A phenylalanine in a loop of the target lay where two of the binder's helices met, and side chains from both rested against it. The target was the antitoxin Xre/MbcA/ParS-like toxin-binding domain-containing protein from Pseudomonadaceae, and its partner was an 80-residue minibinder. All structures and binding outcomes here were predictions, with no experimental measurements behind them.

The target's sequence: MDQSSAASSRSSNVAANPMQVLLNERVDPDDPLAVYRLIEVGLAPEDVLRLVDAVELLKDKAVLAKVIGMTERTLRHRAKAQRMALTSDQSSKVMRFAEILSKAEEVLGSREAAERWLVKPLFGFEGRTPLDLLCNSFGERMLEDLLTRIEFGVYQ

The starting binder: GYDVKFYAKLNTDKQLEILKIMVEELSEMIKTGASEEAIQKRIREIQEFFNLLEPKFRNEPDPEKRVEFKQIYWVFQKLQ

The two are predicted to dock like this:
Amino acid sequence: MDQSSAASSRSSNVAANPMQVLLNERVDPDDPLAVYRLIEVGLAPEDVLRLVDAVELLKDKAVLAKVIGMTERTLRHRAKAQRMALTSDQSSKVMRFAEILSKAEEVLGSREAAERWLVKPLFGFEGRTPLDLLCNSFGERMLEDLLTRIEFGVYQ
Amino acid sequence: GYDVKFYAKLNTDKQLEILKIMVEELSEMIKTGASEEAIQKRIREIQEFFNLLEPKFRNEPDPEKRVEFKQIYWVFQKLQ
């Protein structure tokens, strides 16, 4: 009499990082061409709202405007309209933010620590925060190099 | 000069503070046109301190301190 099919299921999950939250299994984050095509088409506002729900920083109006260039209200209106995807430029910015936050989360060990790091002035950047650096392609490049070096260790 | 062997015995908060001061001073020497000899001597002193501290920070349980140590080193490398 062995019919106890326990639906105890393997519901325990590794918490989704910001990139996984944003992409929601629509594309493989490790497939750069698929990600590129997604940016070309434009992110769906409901996917961006899912990221906003998961990231405390994006609940601040000034931060959200900096990262996306639109308000949460506008995102919600576009989500209801369904076919009003973000532009390629906006989508690229959101993707870069999610990517950087994901890398920071990995090296700092938590989303909370990564979000704090994003808004603290970085030593050697004249009072600029990581979030400030994301507004400029040279800043983005420096920040990515920094996080890569942190992840793979200190060179001699 | 710096007494890096003495500084290596201090706690990690003090060591991070001292590293920032050293790297800021190097940046200022470069900006104000200190001699190449003086700059290279300071670089060697700072690098010695990083080398002494690296095992300690590799084993540092606080990830924010580990990241900060590496971030300061990144700035030090970019000045060169």

That phenylalanine was Phe123. The binder's second helix touched it, while the fourth ran across the wider site, from the target's Leu108 and Arg116 to its Asp145 and Tyr155. Each variant was built from the best design so far, called the reference, and compared with it.

The first variant combined E54I and W74Y. The binder's Glu54, on the third helix, had no lasting contact with the target. Its Trp74, on the fourth, lay against target Phe125, Leu146 and Arg149 and hydrogen-bonded to Asp145. Together the swaps were predicted to strengthen binding, and both entered the reference. Ile54 reached target Tyr155, Tyr74 kept the tryptophan's partners and hydrogen bond, and binder Gln77 gained a hydrogen bond to the backbone of target Val154. The added nonpolar contact or the smaller ring may have helped, but neither swap was tried alone.

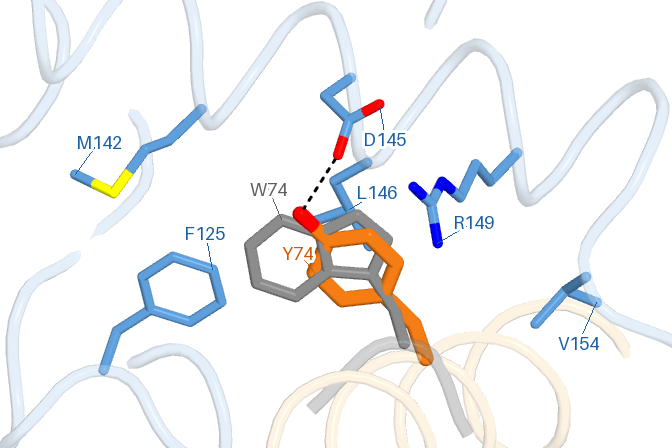
W74Y, with the old side chain gray, the new one orange, and target residues including Phe125, Asp145 and Arg149 blue. Only one of the repeated predictions is pictured each time, with dashes for its possible hydrogen bonds; the discussion ignores those that don't recur across predictions.

V23K and V75I replaced two binder valines that touched target Phe123, with Val75 also meeting Gly124. Predicted binding weakened sharply. Lys23 contacted both of those residues, and Ile75 lay against target Leu122, Phe123 and Phe125. Contacts shifted elsewhere too, with binder Pro63 leaving target Leu108. A charge beside the ring, or extra bulk against the loop, may have pushed the binder out of position.

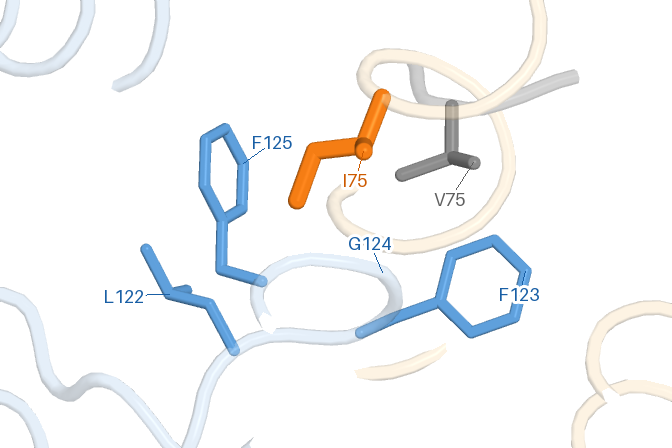
V75I beside the target's Leu122, Phe123, Gly124 and Phe125.

Next came E24I with K78H. The binder's Glu24 touched target Phe123, while its Lys78 formed a salt bridge with target Asp145, close to the similarly positive Arg149. This pair was predicted to weaken binding. Ile24 still met the ring, but His78 only grazed Asp145 and Arg149. Losing the salt bridge plausibly cost more than any relief from repulsion, though Ile24 could have contributed.

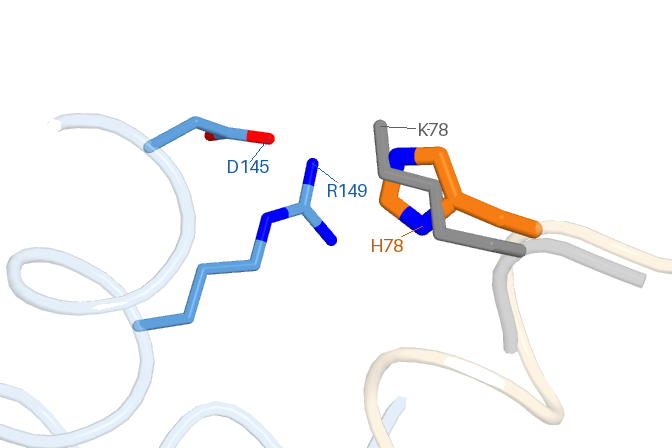
K78H with the target's Asp145 and Arg149.

E24N changed only that second-helix glutamate beside target Phe123. The swap was predicted to strengthen binding and was carried forward. Asn24 touched the same ring, so the contacts offered no explanation. Perhaps a shorter, neutral side chain was easier to shield from water next to a hydrophobic group.

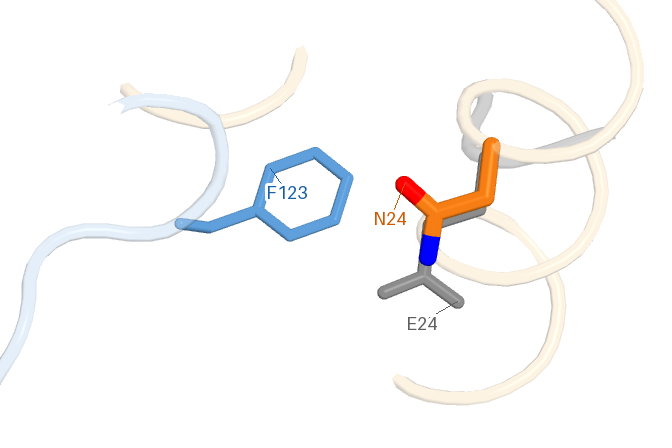
E24N next to the target's Phe123.

In the middle of the fourth helix, Q71H replaced a glutamine that rested on target Leu122 and Leu146 and hydrogen-bonded to the Phe123 backbone. Modelled binding strengthened, and His71 joined the reference. It preserved those interactions while also pressing against Phe123. Histidine's compact, polar ring probably suited a spot that offered both hydrophobic surface and a backbone partner.

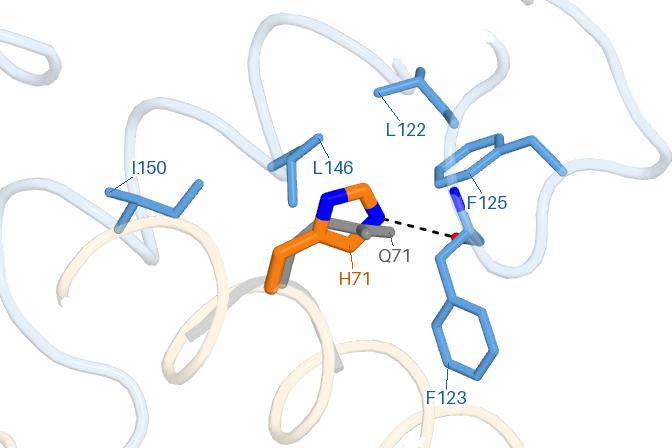
Q71H among target residues including Leu122, Phe123 and Leu146.

K20F and K78R exchanged two binder lysines, the first touching target Phe123 and the second paired with target Asp145. The variant was predicted to bind far more weakly. Phe20 stayed against Phe123, while Arg78 traded the salt bridge for a hydrogen bond to the backbone of target Gly124. Keeping the positive charge had not kept the pairing, a possible cause that could not be separated from the new bulk at position 20.

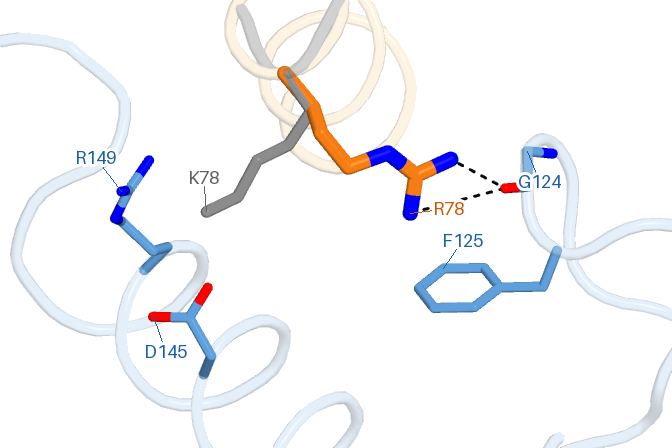
K78R with the target's Gly124, Phe125, Asp145 and Arg149.

K70Y and H71F altered neighbours that each hydrogen-bonded to the target's backbone, Lys70 at Ile150 and His71 at Phe123. A steep drop in predicted binding followed. Tyr70 bonded to the backbone of target Val154 instead. Phe71 reached target Phe125, but its ring had no polar atom to replace the histidine's bond. The added aromatic surface apparently failed to compensate for disturbing one or both anchors.

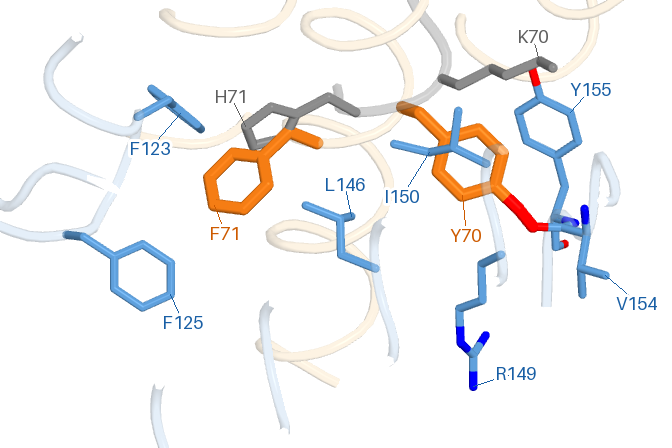
H71F and K70Y with target residues including Phe123, Phe125, Ile150 and Val154.

H71Y, by itself, put a tyrosine where the histidine met target Leu122, Phe123 and Leu146. It was predicted to weaken binding greatly. Tyr71 retained a hydrogen bond to the Phe123 backbone and added contact with target Phe125, but binder Val75 came away from target Gly124. The longer ring was probably too large to fit without disturbing its neighbours.

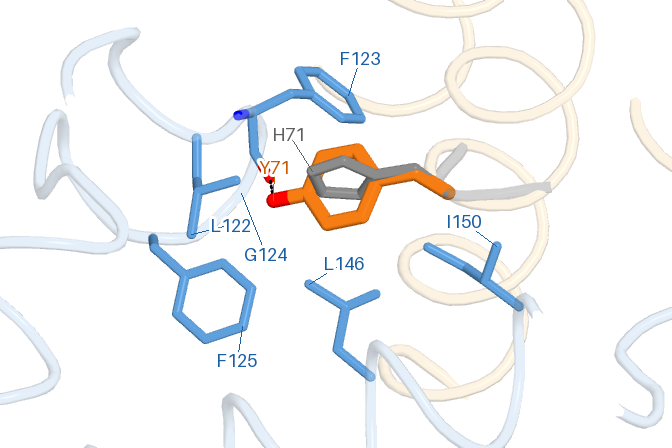
H71Y beside the target's loop from Leu122 to Phe125, with Leu146 and Ile150.

H71L offered the same three target residues a leucine in place of the histidine. Computed binding weakened. Leu71 touched all of them but could not make the backbone hydrogen bond. Read alongside the tyrosine result, this suggested that the position called for both modest size and a polar group.

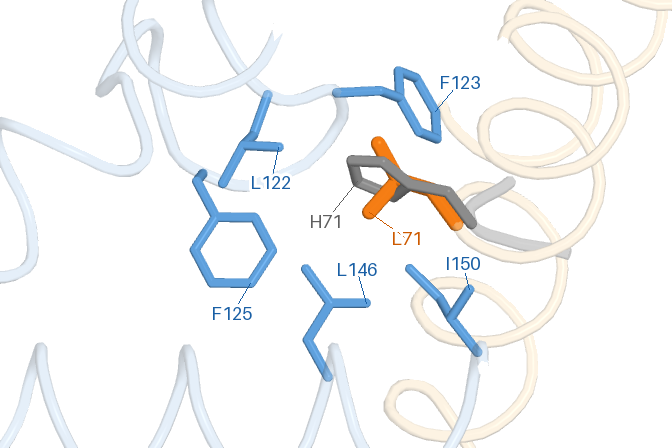
H71L with target residues including Leu122, Phe123 and Leu146.

P63Y and E64V sat near the beginning of the fourth helix, where Pro63 touched target Leu108, and Glu64 met target Ala113 and formed a salt bridge with Arg116. The prediction was for much weaker binding. Tyr63 kept the Leu108 contact and hydrogen-bonded to the backbone of target Val107, while Val64 had no persistent partner. The missing salt bridge was a likely cost, although replacing proline may also have changed how the helix began.

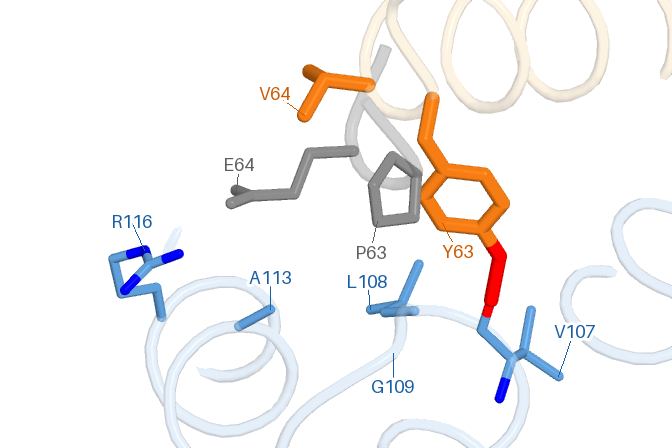
P63Y and E64V near target residues including Val107, Leu108, Ala113 and Arg116.

Another variant joined N24W to Y74K. The binder's Asn24 bordered target Phe123, and its Tyr74 lay among target Phe125, Leu146 and Arg149 while bonding to Asp145. Binding was predicted to weaken severely. The binder could not be placed reliably, so its new contacts were unknown. Tryptophan may have crowded Phe123, or lysine may have been a poor substitute for a ring beside the positive Arg149.

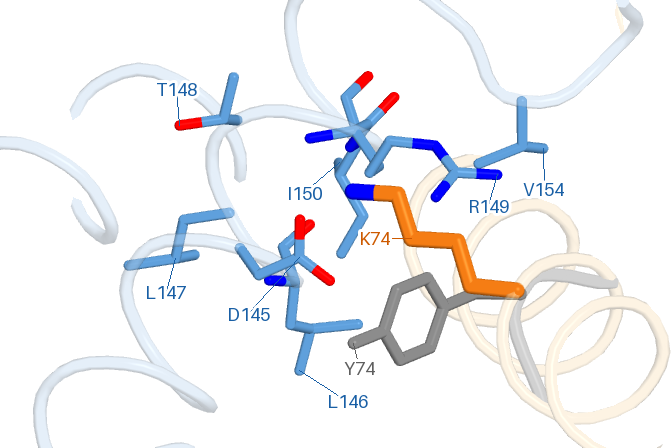
Y74K laid onto the earlier design's pose, near target residues including Asp145, Leu146 and Arg149.

V23T made a valine against target Phe123 more polar, while H71Q restored glutamine where the histidine met that same residue. These swaps weakened predicted binding. Thr23 stayed on the ring, and Gln71 kept the backbone hydrogen bond but lost the histidine's packing against Phe123. That agreed with the earlier comparison at position 71 and left the threonine's share uncertain.

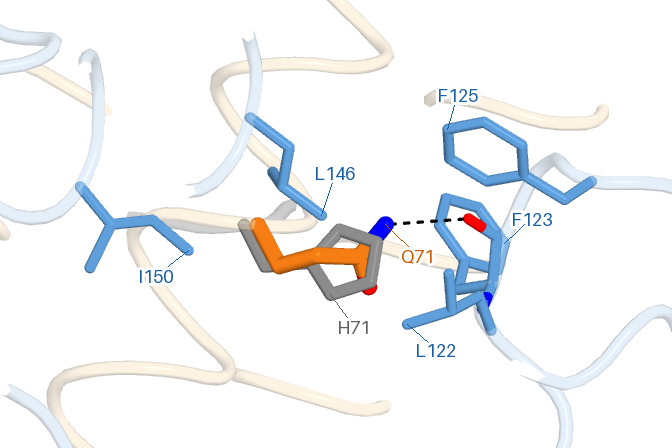
H71Q among target residues including Leu122, Phe123 and Leu146.

Y73L removed a fourth-helix aromatic ring that rested on target Val154 and Tyr155. Predicted binding was about the same, and the reference kept its tyrosine. Leu73 reached both partners, suggesting that ordinary hydrophobic contact was enough here.

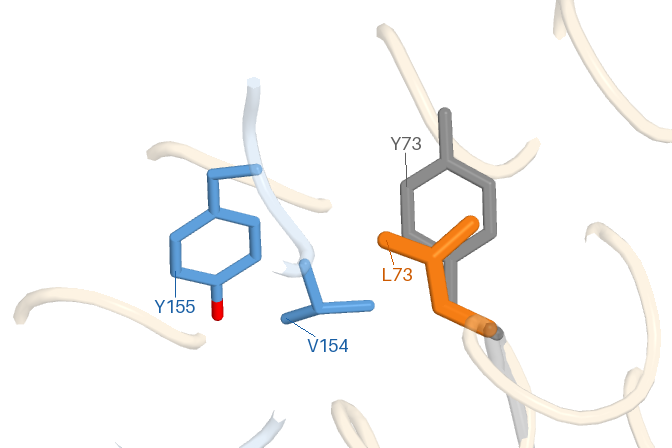
Y73L beside the target's Val154 and Tyr155.

I21E was paired with H71Q. The binder's Ile21, on the second helix, had no regular target partner, whereas His71 sat against target Leu122, Phe123 and Leu146. The combination was predicted to weaken binding. Glu21 made no lasting contact either, and this time Gln71 retained all the histidine's partners, so the contacts did not explain the result. Glutamine may have fitted less snugly, or the new charge may have unsettled the binder's fold.

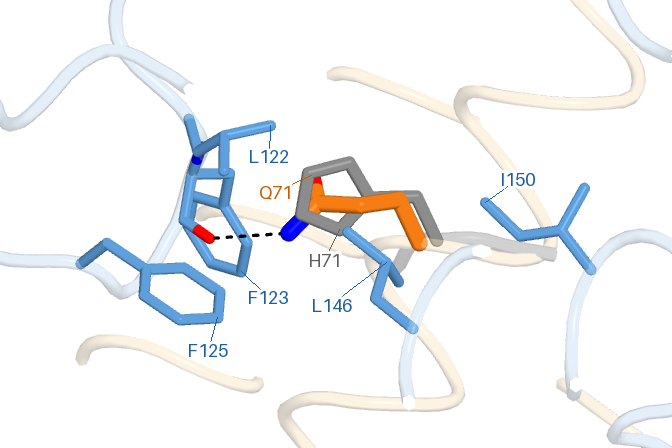
H71Q with the target's Leu122, Phe123, Phe125, Leu146 and Ile150.

R58L and V67I changed a third-helix arginine lying against target Tyr155 and a fourth-helix valine nestled among target Val107, Leu108 and Ile150. Modelled binding came out weaker. Leu58 still touched Tyr155, but Ile67 lost Val107, and the binder's nearby Pro63 and Glu64 also shed contacts. Isoleucine's extra carbon may have lifted that end of the helix, though removing the arginine could also have mattered.

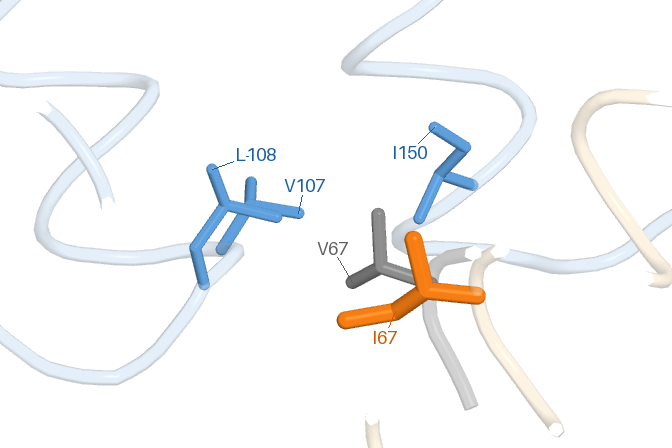
V67I with the target's Val107, Leu108 and Ile150.

V75W placed a tryptophan where a valine had touched target Phe123 and Gly124. It was predicted to weaken binding. Trp75 kept both partners, added target Phe125 and hydrogen-bonded to the Phe123 backbone, so lost contacts were no explanation. As with isoleucine here, the larger side chain may have crowded the loop.

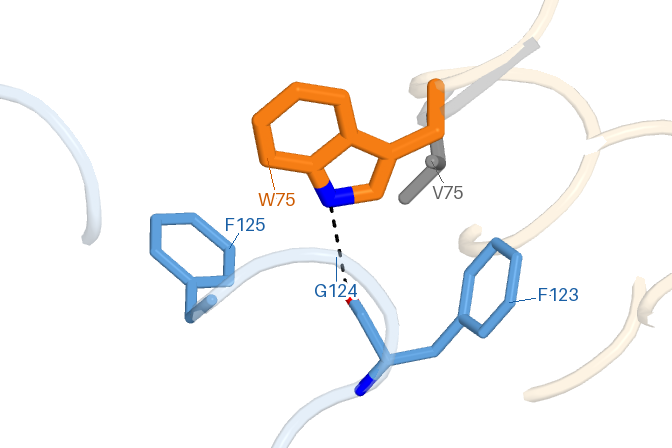
V75W against the target's Phe123, Gly124 and Phe125.

Y73M exchanged the binder's tyrosine beside target Val154 and Tyr155 for a flexible methionine. Computed binding was essentially unchanged, and the swap was not kept. Met73 touched only Tyr155. Like the leucine result, this pointed to a position tolerant of different hydrophobic shapes.

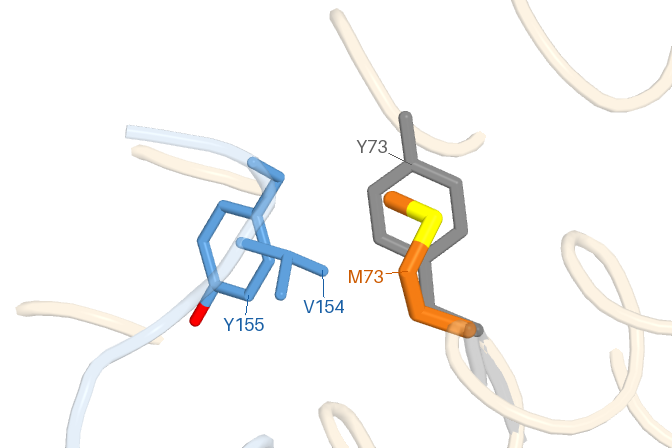
Y73M beside the target's Val154 and Tyr155.

E64N and I72F replaced the binder's glutamate paired with target Arg116 and its isoleucine resting on target Phe123. Predicted binding weakened dramatically, and no dependable bound arrangement emerged. Neutral asparagine could not form a salt bridge, and phenylalanine may have been too bulky beside Phe123, but both explanations remained conjecture.

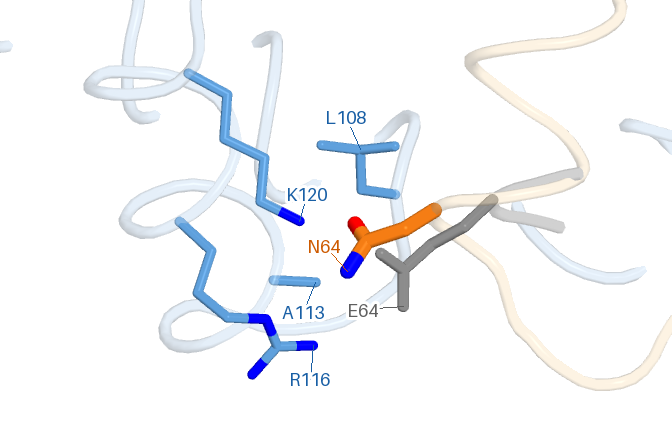
E64N with the target's Leu108, Ala113, Arg116 and Lys120.

The best design overall carried E24N, E54I, Q71H and W74Y. It was predicted to bind far more strongly than the start, with a confidently modelled interface.

Its sequence: GYDVKFYAKLNTDKQLEILKIMVNELSEMIKTGASEEAIQKRIREIQEFFNLLIPKFRNEPDPEKRVEFKHIYYVFQKLQ

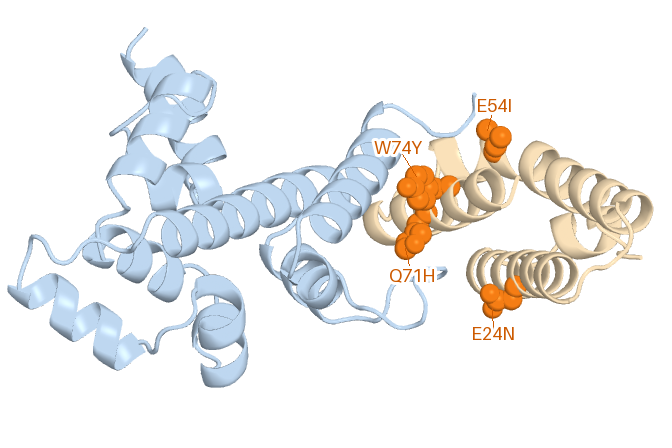
The whole final complex, with the target pale blue, the binder pale orange, and side chains that differ from the start as orange spheres.

The predictions favored a closely fitted fourth helix. At its centre, binder position 71 did best with histidine, which could both pack against the target's Phe123 loop and bond to its backbone. Tyr74 supplied a ring and a hydrogen bond to target Asp145, and was favored together with a nonpolar Ile54 against target Tyr155. Small valines at binder positions 23, 67 and 75, isoleucine at 72 and neutral asparagine at 24 suited the hydrophobic surfaces, while position 73 accepted tyrosine, leucine or methionine.

The favored designs also kept their polar anchors: binder Glu64 to target Arg116, Lys78 to target Asp145, and Lys70 to the backbone of target Ile150, although each was changed only alongside another swap. The predictions argued against giving up those pairings or adding bulk at positions 71 and 75, even when the larger side chain touched more of the target.